# Fitting a minibinder to Setaria thioredoxin

A lone tryptophan marked this site on Setaria thioredoxin, lying on a helix beside a strip of hydrophobic side chains bordered by glutamates. A 67-residue minibinder was modelled against it. All structures and binding outcomes here came from computation, with nothing measured.

Target sequence: MAGLKENAQAKLAVIYFSASWCGPCRFIEPALKQMASTFADVEFIKIDVDELAEVAGEWKVEAMPTFILVKRGKEVSRVVGANKGELERNVEKQRLLISA

Starting binder: SERRRRARELARLIVSIMFKILREGRASERDLRLLMKYGEELPKYGPRRYRKFYIMVKAFVERRLNQ

The two are predicted to dock like this:
Amino acid sequence: MAGLKENAQAKLAVIYFSASWCGPCRFIEPALKQMASTFADVEFIKIDVDELAEVAGEWKVEAMPTFILVKRGKEVSRVVGANKGELERNVEKQRLLISA
Amino acid sequence: SERRRRARELARLIVSIMFKILREGRASERDLRLLMKYGEELPKYGPRRYRKFYIMVKAFVERRLNQ
Repeated sequence: MAGLKENAQAKLAVIYFSASWCGPCRFIEPALKQMASTFADVEFIKIDVDELAEVAGEWKVEAMPTFILVKRGKEVSRVVGANKGELERNVEKQRLLISA
Repeated sequence: SERRRRARELARLIVSIMFKILREGRASERDLRLLMKYGEELPKYGPRRYRKFYIMVKAFVERRLNQ
């Protein structure tokens, strides 16, 4: 029985909206790969808006790239633009926060 | 083309299921099976972008199967 895992499972997901025409999106991808390796408890989900524009609209994404940090189905933070330092700081902060 | 359209439809279905799971905070066995089924089919339609997408989907599923 994995009850302790369930009590600890406020996992962070980062939804990354990108497009093939987006140069800044390509520049930040190596950093995302590194972050995914560094923060193994964080899920990174890439959404290609060329194919999934309606999903981007549902999350009110207006610029590429946009990173939406989600816990328990709720947006807890958002980073707009290819600012890898800001993204990494937000991911580190949100992955460590524990809700009572 | 029809091949590109089919791949787009699969990707949309996959994302819809993943977002449902994220929204609900829990995954049914059926949803995980569908993610694997659709995710395995995507690389057949093409290039390296769908292989990476499938790898991400597989990891998403595996994290939830180990609960």

The binder's first helix laid Val15, Met18, Phe19 and Leu22 across target Ala13, Ile15, Ile45, Ile47, Val55 and Trp59. Its third helix reached target Glu43, Ile45 and Glu51. Each mutant was built on and compared with the baseline, the best design up to then. Replacements were always in the binder.

## 1. Arg23 and Arg64

Tryptophan in place of Arg23, with phenylalanine in place of Arg64, gave a far poorer predicted binder. No reliable complex emerged. Arg23 had only grazed the target, but Arg64 had formed a salt bridge with target Glu43, which phenylalanine cannot make. Either replacement could have been responsible.

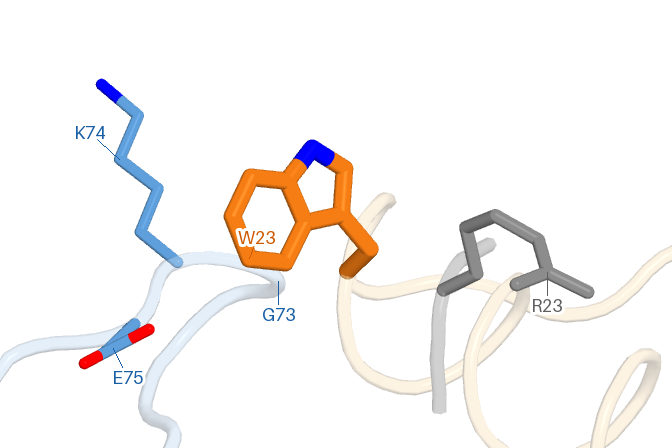
Tryptophan in place of Arg23 near target Gly73, Lys74 and Glu75, with the old side chain gray, the new one orange and the target blue. Each close-up shows one of several predicted models, with close polar atoms joined by dashes; the text counts only contacts that most of the models share.

## 2. Arg8 and Met56

Lysine in place of Arg8 and glutamine in place of Met56 were predicted to boost binding greatly. Lys8 settled against target Glu51, which arginine had hardly reached. Gln56 kept methionine's contact with target Ile45, added Lys46 and hydrogen-bonded to that residue's backbone. An amide plausibly suited the strand's available backbone groups. This became the baseline.

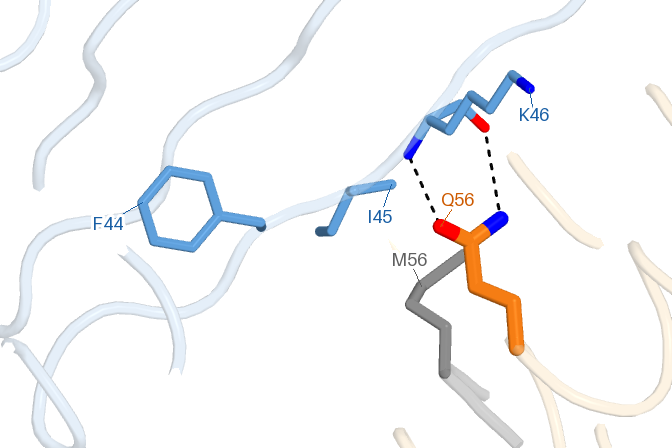
Glutamine in place of Met56, beside target Phe44, Ile45 and Lys46.

## 3. Arg23 and Arg49

Alanine in place of Arg23, plus lysine in place of Arg49, left predicted binding about level. Position 23 stayed at the fringe, and Lys49 preserved the salt bridge to target Glu51, suggesting either positive side chain would serve. Neither replacement was kept.

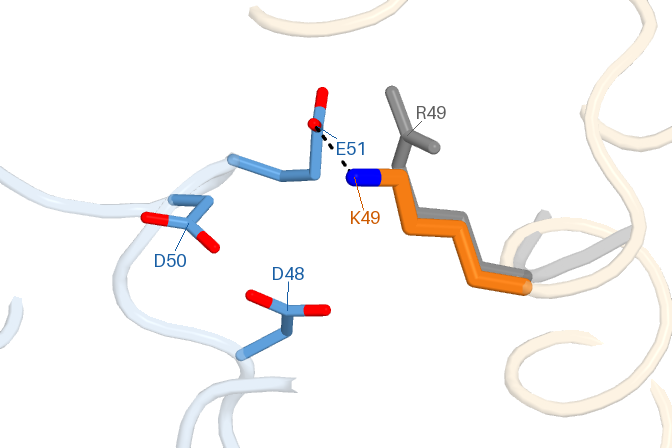
Lysine in place of Arg49, near target Asp48, Asp50 and Glu51.

## 4. Arg12 and Arg23

Histidine in place of Arg12 and aspartate in place of Arg23 brought a large predicted loss. The salt bridge from position 12 to target Glu54 vanished, with histidine resting against Glu58 instead. Asp23 met target Arg72, but the binder shifted and its Val15 left target Ile47. Removing positive charge near an acidic surface may have contributed.

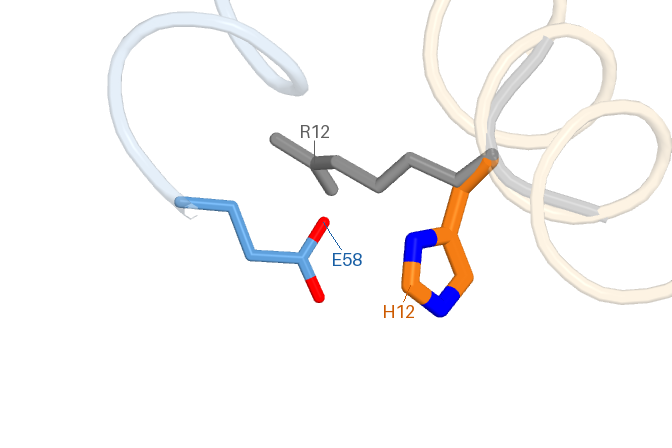
Histidine in place of Arg12 near target Glu58, with the old binder laid onto the new pose.

## 5. Glu24 and Phe60

Phenylalanine in place of Glu24, together with methionine in place of Phe60, was predicted to impair binding severely. The binder found no dependable position. Glu24 had lacked a stable target contact, whereas Phe60 had covered target Glu43 and Ile45. Losing that ring was one possible cause, and an exposed hydrophobe at 24 another.

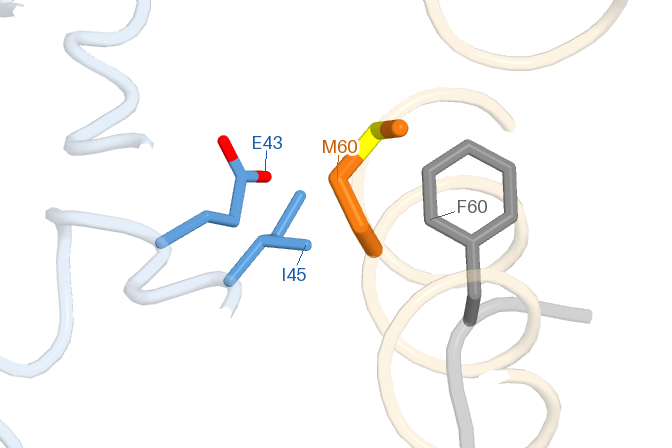
Methionine in place of Phe60, beside target Glu43 and Ile45.

## 6. Lys52

Glutamate in place of Lys52 made a better predicted binder. Neither side chain touched the target consistently, so the contacts offered no explanation. Easing charge repulsion within the binder's very basic third helix was one possibility. Glu52 joined the baseline.

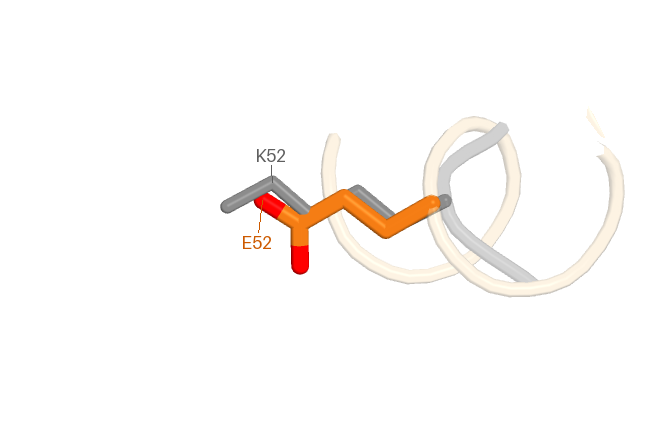
Glutamate in place of Lys52, with no target residue close enough to draw.

## 7. Arg4 and Val15

Glutamine in place of Arg4 and glycine in place of Val15 were predicted to diminish binding sharply. Arg4's salt bridge to target Glu51 disappeared. Valine had nestled among target Ile47, Leu52 and Val55, while glycine scarcely reached them, and the binder moved. Glycine probably left a cavity and loosened the helix, though the lost charge could also have mattered.

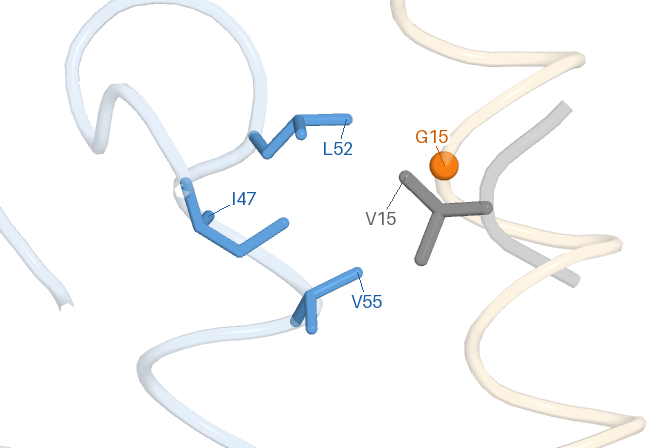
Glycine in place of Val15, facing target Ile47, Leu52 and Val55.

## 8. Phe60 and Arg63

With histidine in place of Phe60 and tyrosine in place of Arg63, the predicted loss was large. No convincing docking remained. The pair removed both a hydrophobic ring over target Ile45 and an arginine that had paired with target Glu43 and hydrogen-bonded to Ala40's backbone. Their shares could not be separated.

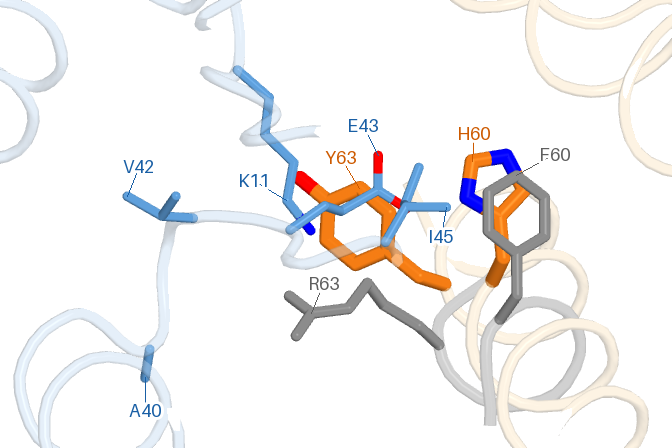
Histidine in place of Phe60 and tyrosine in place of Arg63, with target Lys11, Ala40, Val42, Glu43 and Ile45.

## 9. Ala11 and Arg64

Glutamine in place of Ala11, alongside histidine in place of Arg64, was predicted to improve binding. Alanine had touched only target Leu52; the longer glutamine kept that contact and hydrogen-bonded to Glu51. His64 exchanged a salt bridge with target Glu43 for a hydrogen bond. Both apparently suited their acidic neighbours, and both entered the baseline without either earning sole credit.

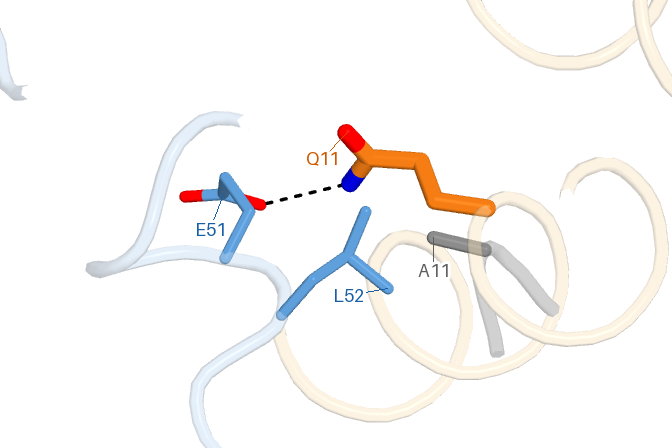
Glutamine in place of Ala11, beside target Glu51 and Leu52.

## 10. Arg23

Alanine in place of Arg23, this time alone, made little predicted difference. Arginine had by now come to rest against target Arg72 and Gly73, which alanine only brushed. That loop contact seemed to be worth little, and the baseline stood.

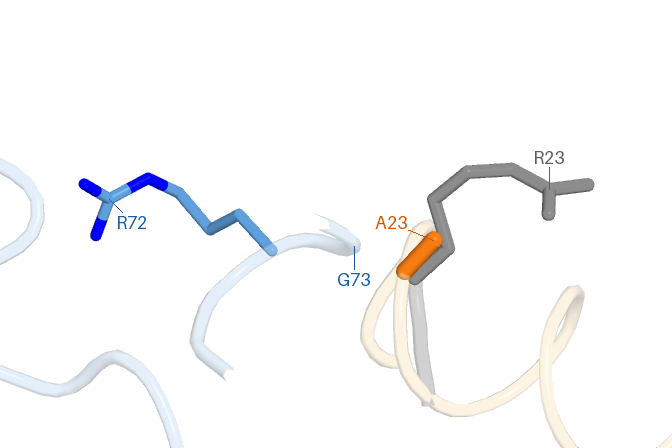
Alanine in place of Arg23, near target Arg72 and Gly73.

## 11. Phe19 and Leu22

Tyrosine in place of Phe19 and isoleucine in place of Leu22 produced a poorer predicted binder. Tyr19 kept target Ile15 but traded Val55 for Trp59 and Gly73, hydrogen-bonding to the latter's backbone. Ile22 kept target Ala13 and swapped Glu43 for Ile45. Added polarity or altered branching may have spoiled the hydrophobic fit.

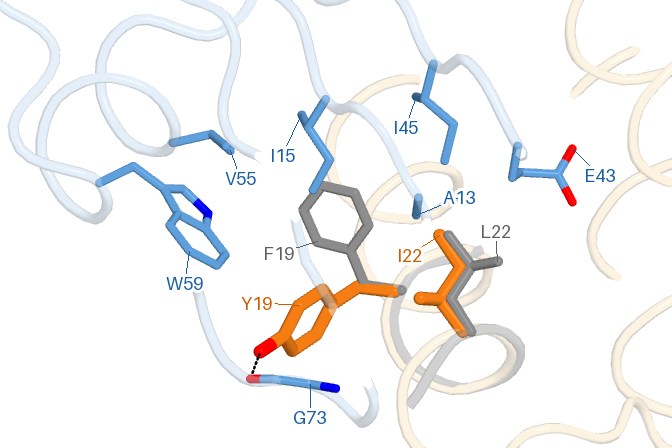
Tyrosine in place of Phe19 and isoleucine in place of Leu22, with target Ala13, Ile15, Glu43, Ile45, Val55, Trp59 and Gly73.

## 12. Lys8 and Gln56

Arginine in place of Lys8, with threonine in place of Gln56, was predicted to diminish binding. Position 8 still lay against target Glu51. Threonine, probably too short, lost glutamine's contacts with target Ile45 and Lys46, including the backbone hydrogen bond. Binder Phe60 also slipped off Ile45.

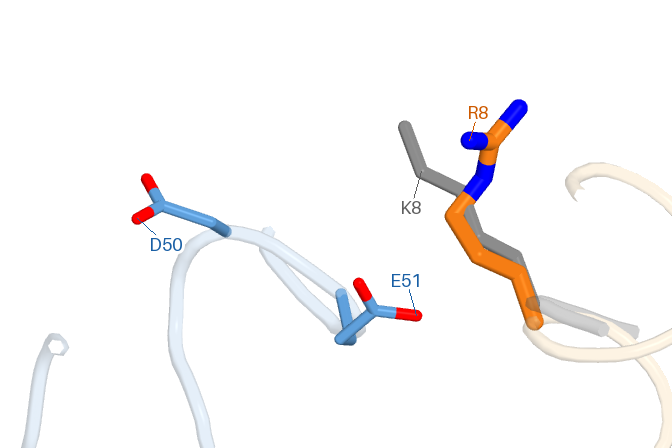
Arginine in place of Lys8, near target Asp50 and Glu51.

## 13. Arg12 and Phe60

Alanine in place of Arg12 and methionine in place of Phe60 led to a predicted loss. Arginine had lain on target Val55 and paired with Glu58; alanine merely skimmed Leu52. Met60 retained target Glu43 but not Ile45. Thinner coverage at either position could have accounted for the result.

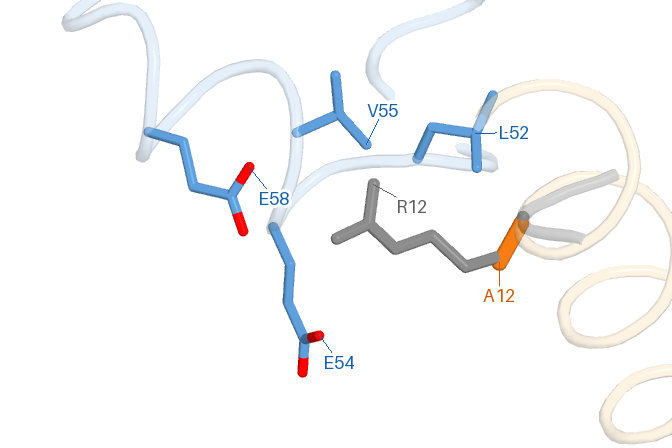
Alanine in place of Arg12, with target Leu52, Glu54, Val55 and Glu58.

## 14. Arg12

Phenylalanine in place of Arg12 left predicted binding essentially unchanged. The ring covered target Leu52 and Val55, perhaps compensating for the missing Glu58 salt bridge, and binder Phe60 again left target Ile45. A positive charge at 12 therefore looked optional, at least with a large hydrophobe there. Arg12 stayed.

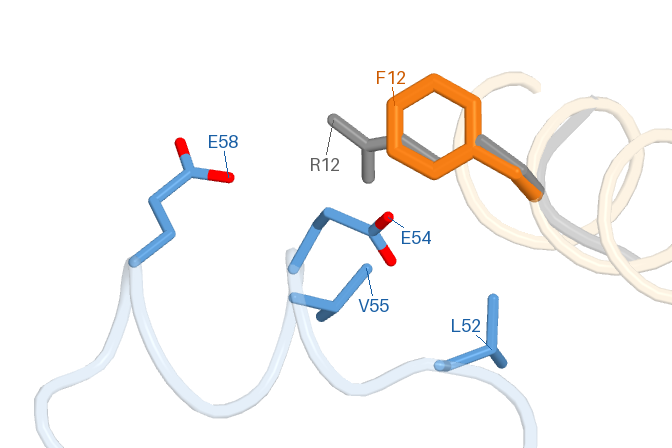
Phenylalanine in place of Arg12, with target Leu52, Glu54, Val55 and Glu58.

## 15. Lys8

Arginine in place of Lys8, on its own, brought neither a predicted gain nor a loss. It kept target Glu51 and added a hydrogen bond to Asp50's backbone, while binder Arg49 gained a salt bridge to target Asp48. Lys8 stayed. This tolerance pointed to position 56 as the likelier driver in mutants 2 and 12.

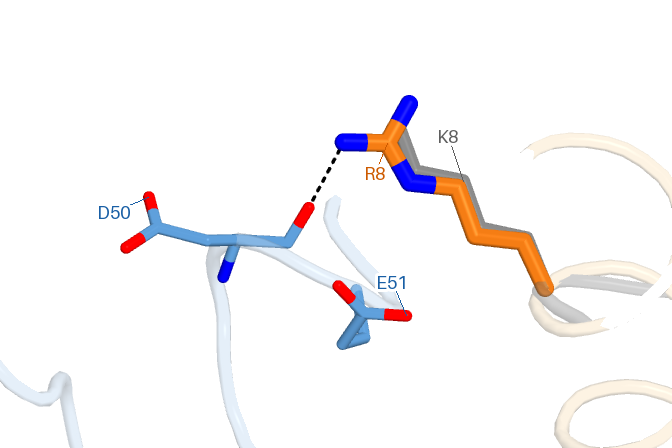
Arginine in place of Lys8, beside target Asp50 and Glu51.

## 16. Phe19

Tyrosine in place of Phe19, by itself, was predicted to impair binding. It retained target Ile15 and Val55 and even hydrogen-bonded to Trp59. Both tyrosine mutants thus gained a hydrogen bond yet fared worse, suggesting that burying the hydroxyl cost more than the bond returned.

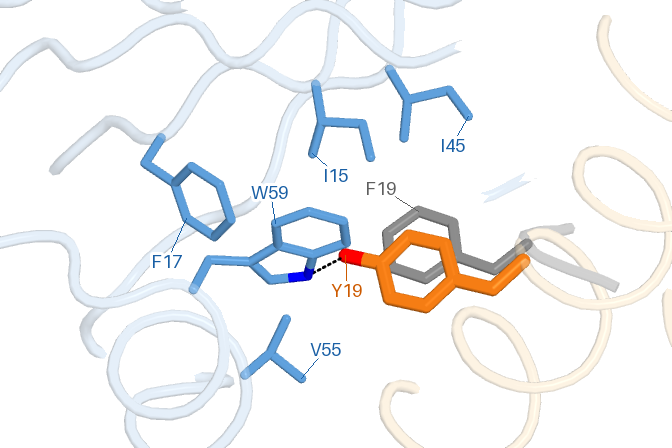
Tyrosine in place of Phe19, among target Ile15, Phe17, Ile45, Val55 and Trp59.

## 17. Arg12 and Phe60

Methionine in place of Arg12 and arginine in place of Phe60 made a much poorer predicted binder. The modelled complex was too uncertain to interpret. Arg12's salt bridge to target Glu58 was no longer possible, and a charge replaced the ring over target Ile45. The latter seemed more suspect, since position 12 had tolerated a hydrophobe.

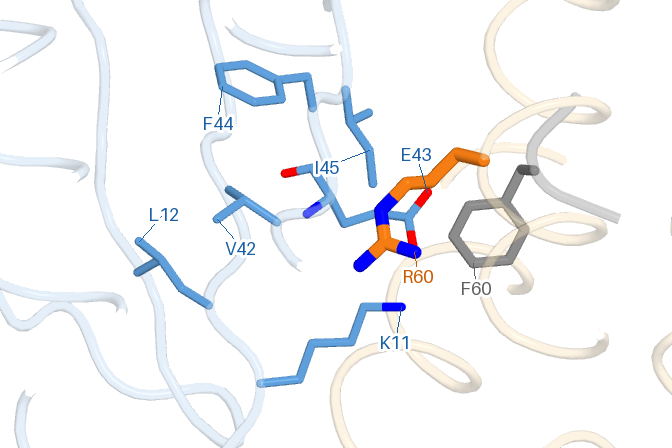
Arginine in place of Phe60, laid onto the earlier pose, with target Lys11, Leu12, Val42, Glu43, Phe44 and Ile45.

## The final design and what the target wants

Mutant 9 was the best overall and a far better predicted binder than the start, with a confidently modelled interface. It carried Lys8, Gln11, Glu52, Gln56 and His64.

Final binder: SERRRRAKELQRLIVSIMFKILREGRASERDLRLLMKYGEELPKYGPRRYREFYIQVKAFVERHLNQ

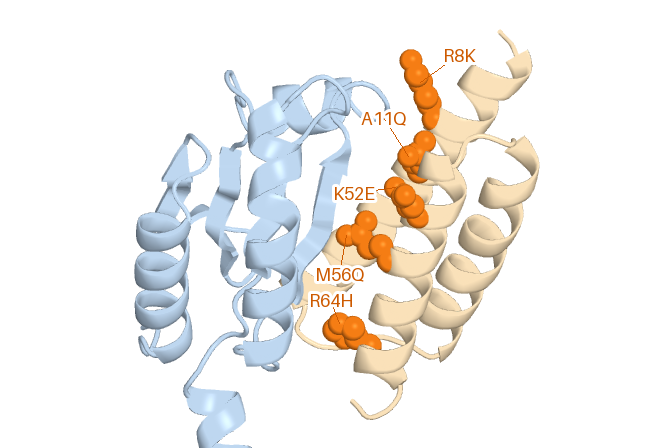
The final complex, with the target pale blue, the binder pale orange and side chains that differ from the start as orange spheres.

The predictions favored a hydrophobic centre, with binder Val15, Met18, Phe19 and Leu22 covering target Ala13, Ile15, Ile45, Ile47 and Val55. Phenylalanine beat tyrosine at 19. Phe60, over target Glu43 and Ile45, also looked worth keeping: every mutant lacking it fared worse, although each carried a second replacement.

Around that centre they favored glutamine at binder position 56, long enough to reach target Lys46's backbone, and positive or hydrogen-bonding side chains facing the glutamates. Binder Arg4, Lys8, Gln11, Arg49 and Tyr50 surrounded target Glu51, while Arg63 and His64 met Glu43. Position 12 accepted arginine or phenylalanine over target Val55, position 23 accepted alanine, and position 52 preferred glutamate despite making no steady contact.

The clearest thing to avoid, by these predictions, was a hydroxyl on the ring at 19. On the evidence of paired replacements, glycine at 15, a short side chain at 56 and polar or charged residues at 60 were also disfavored.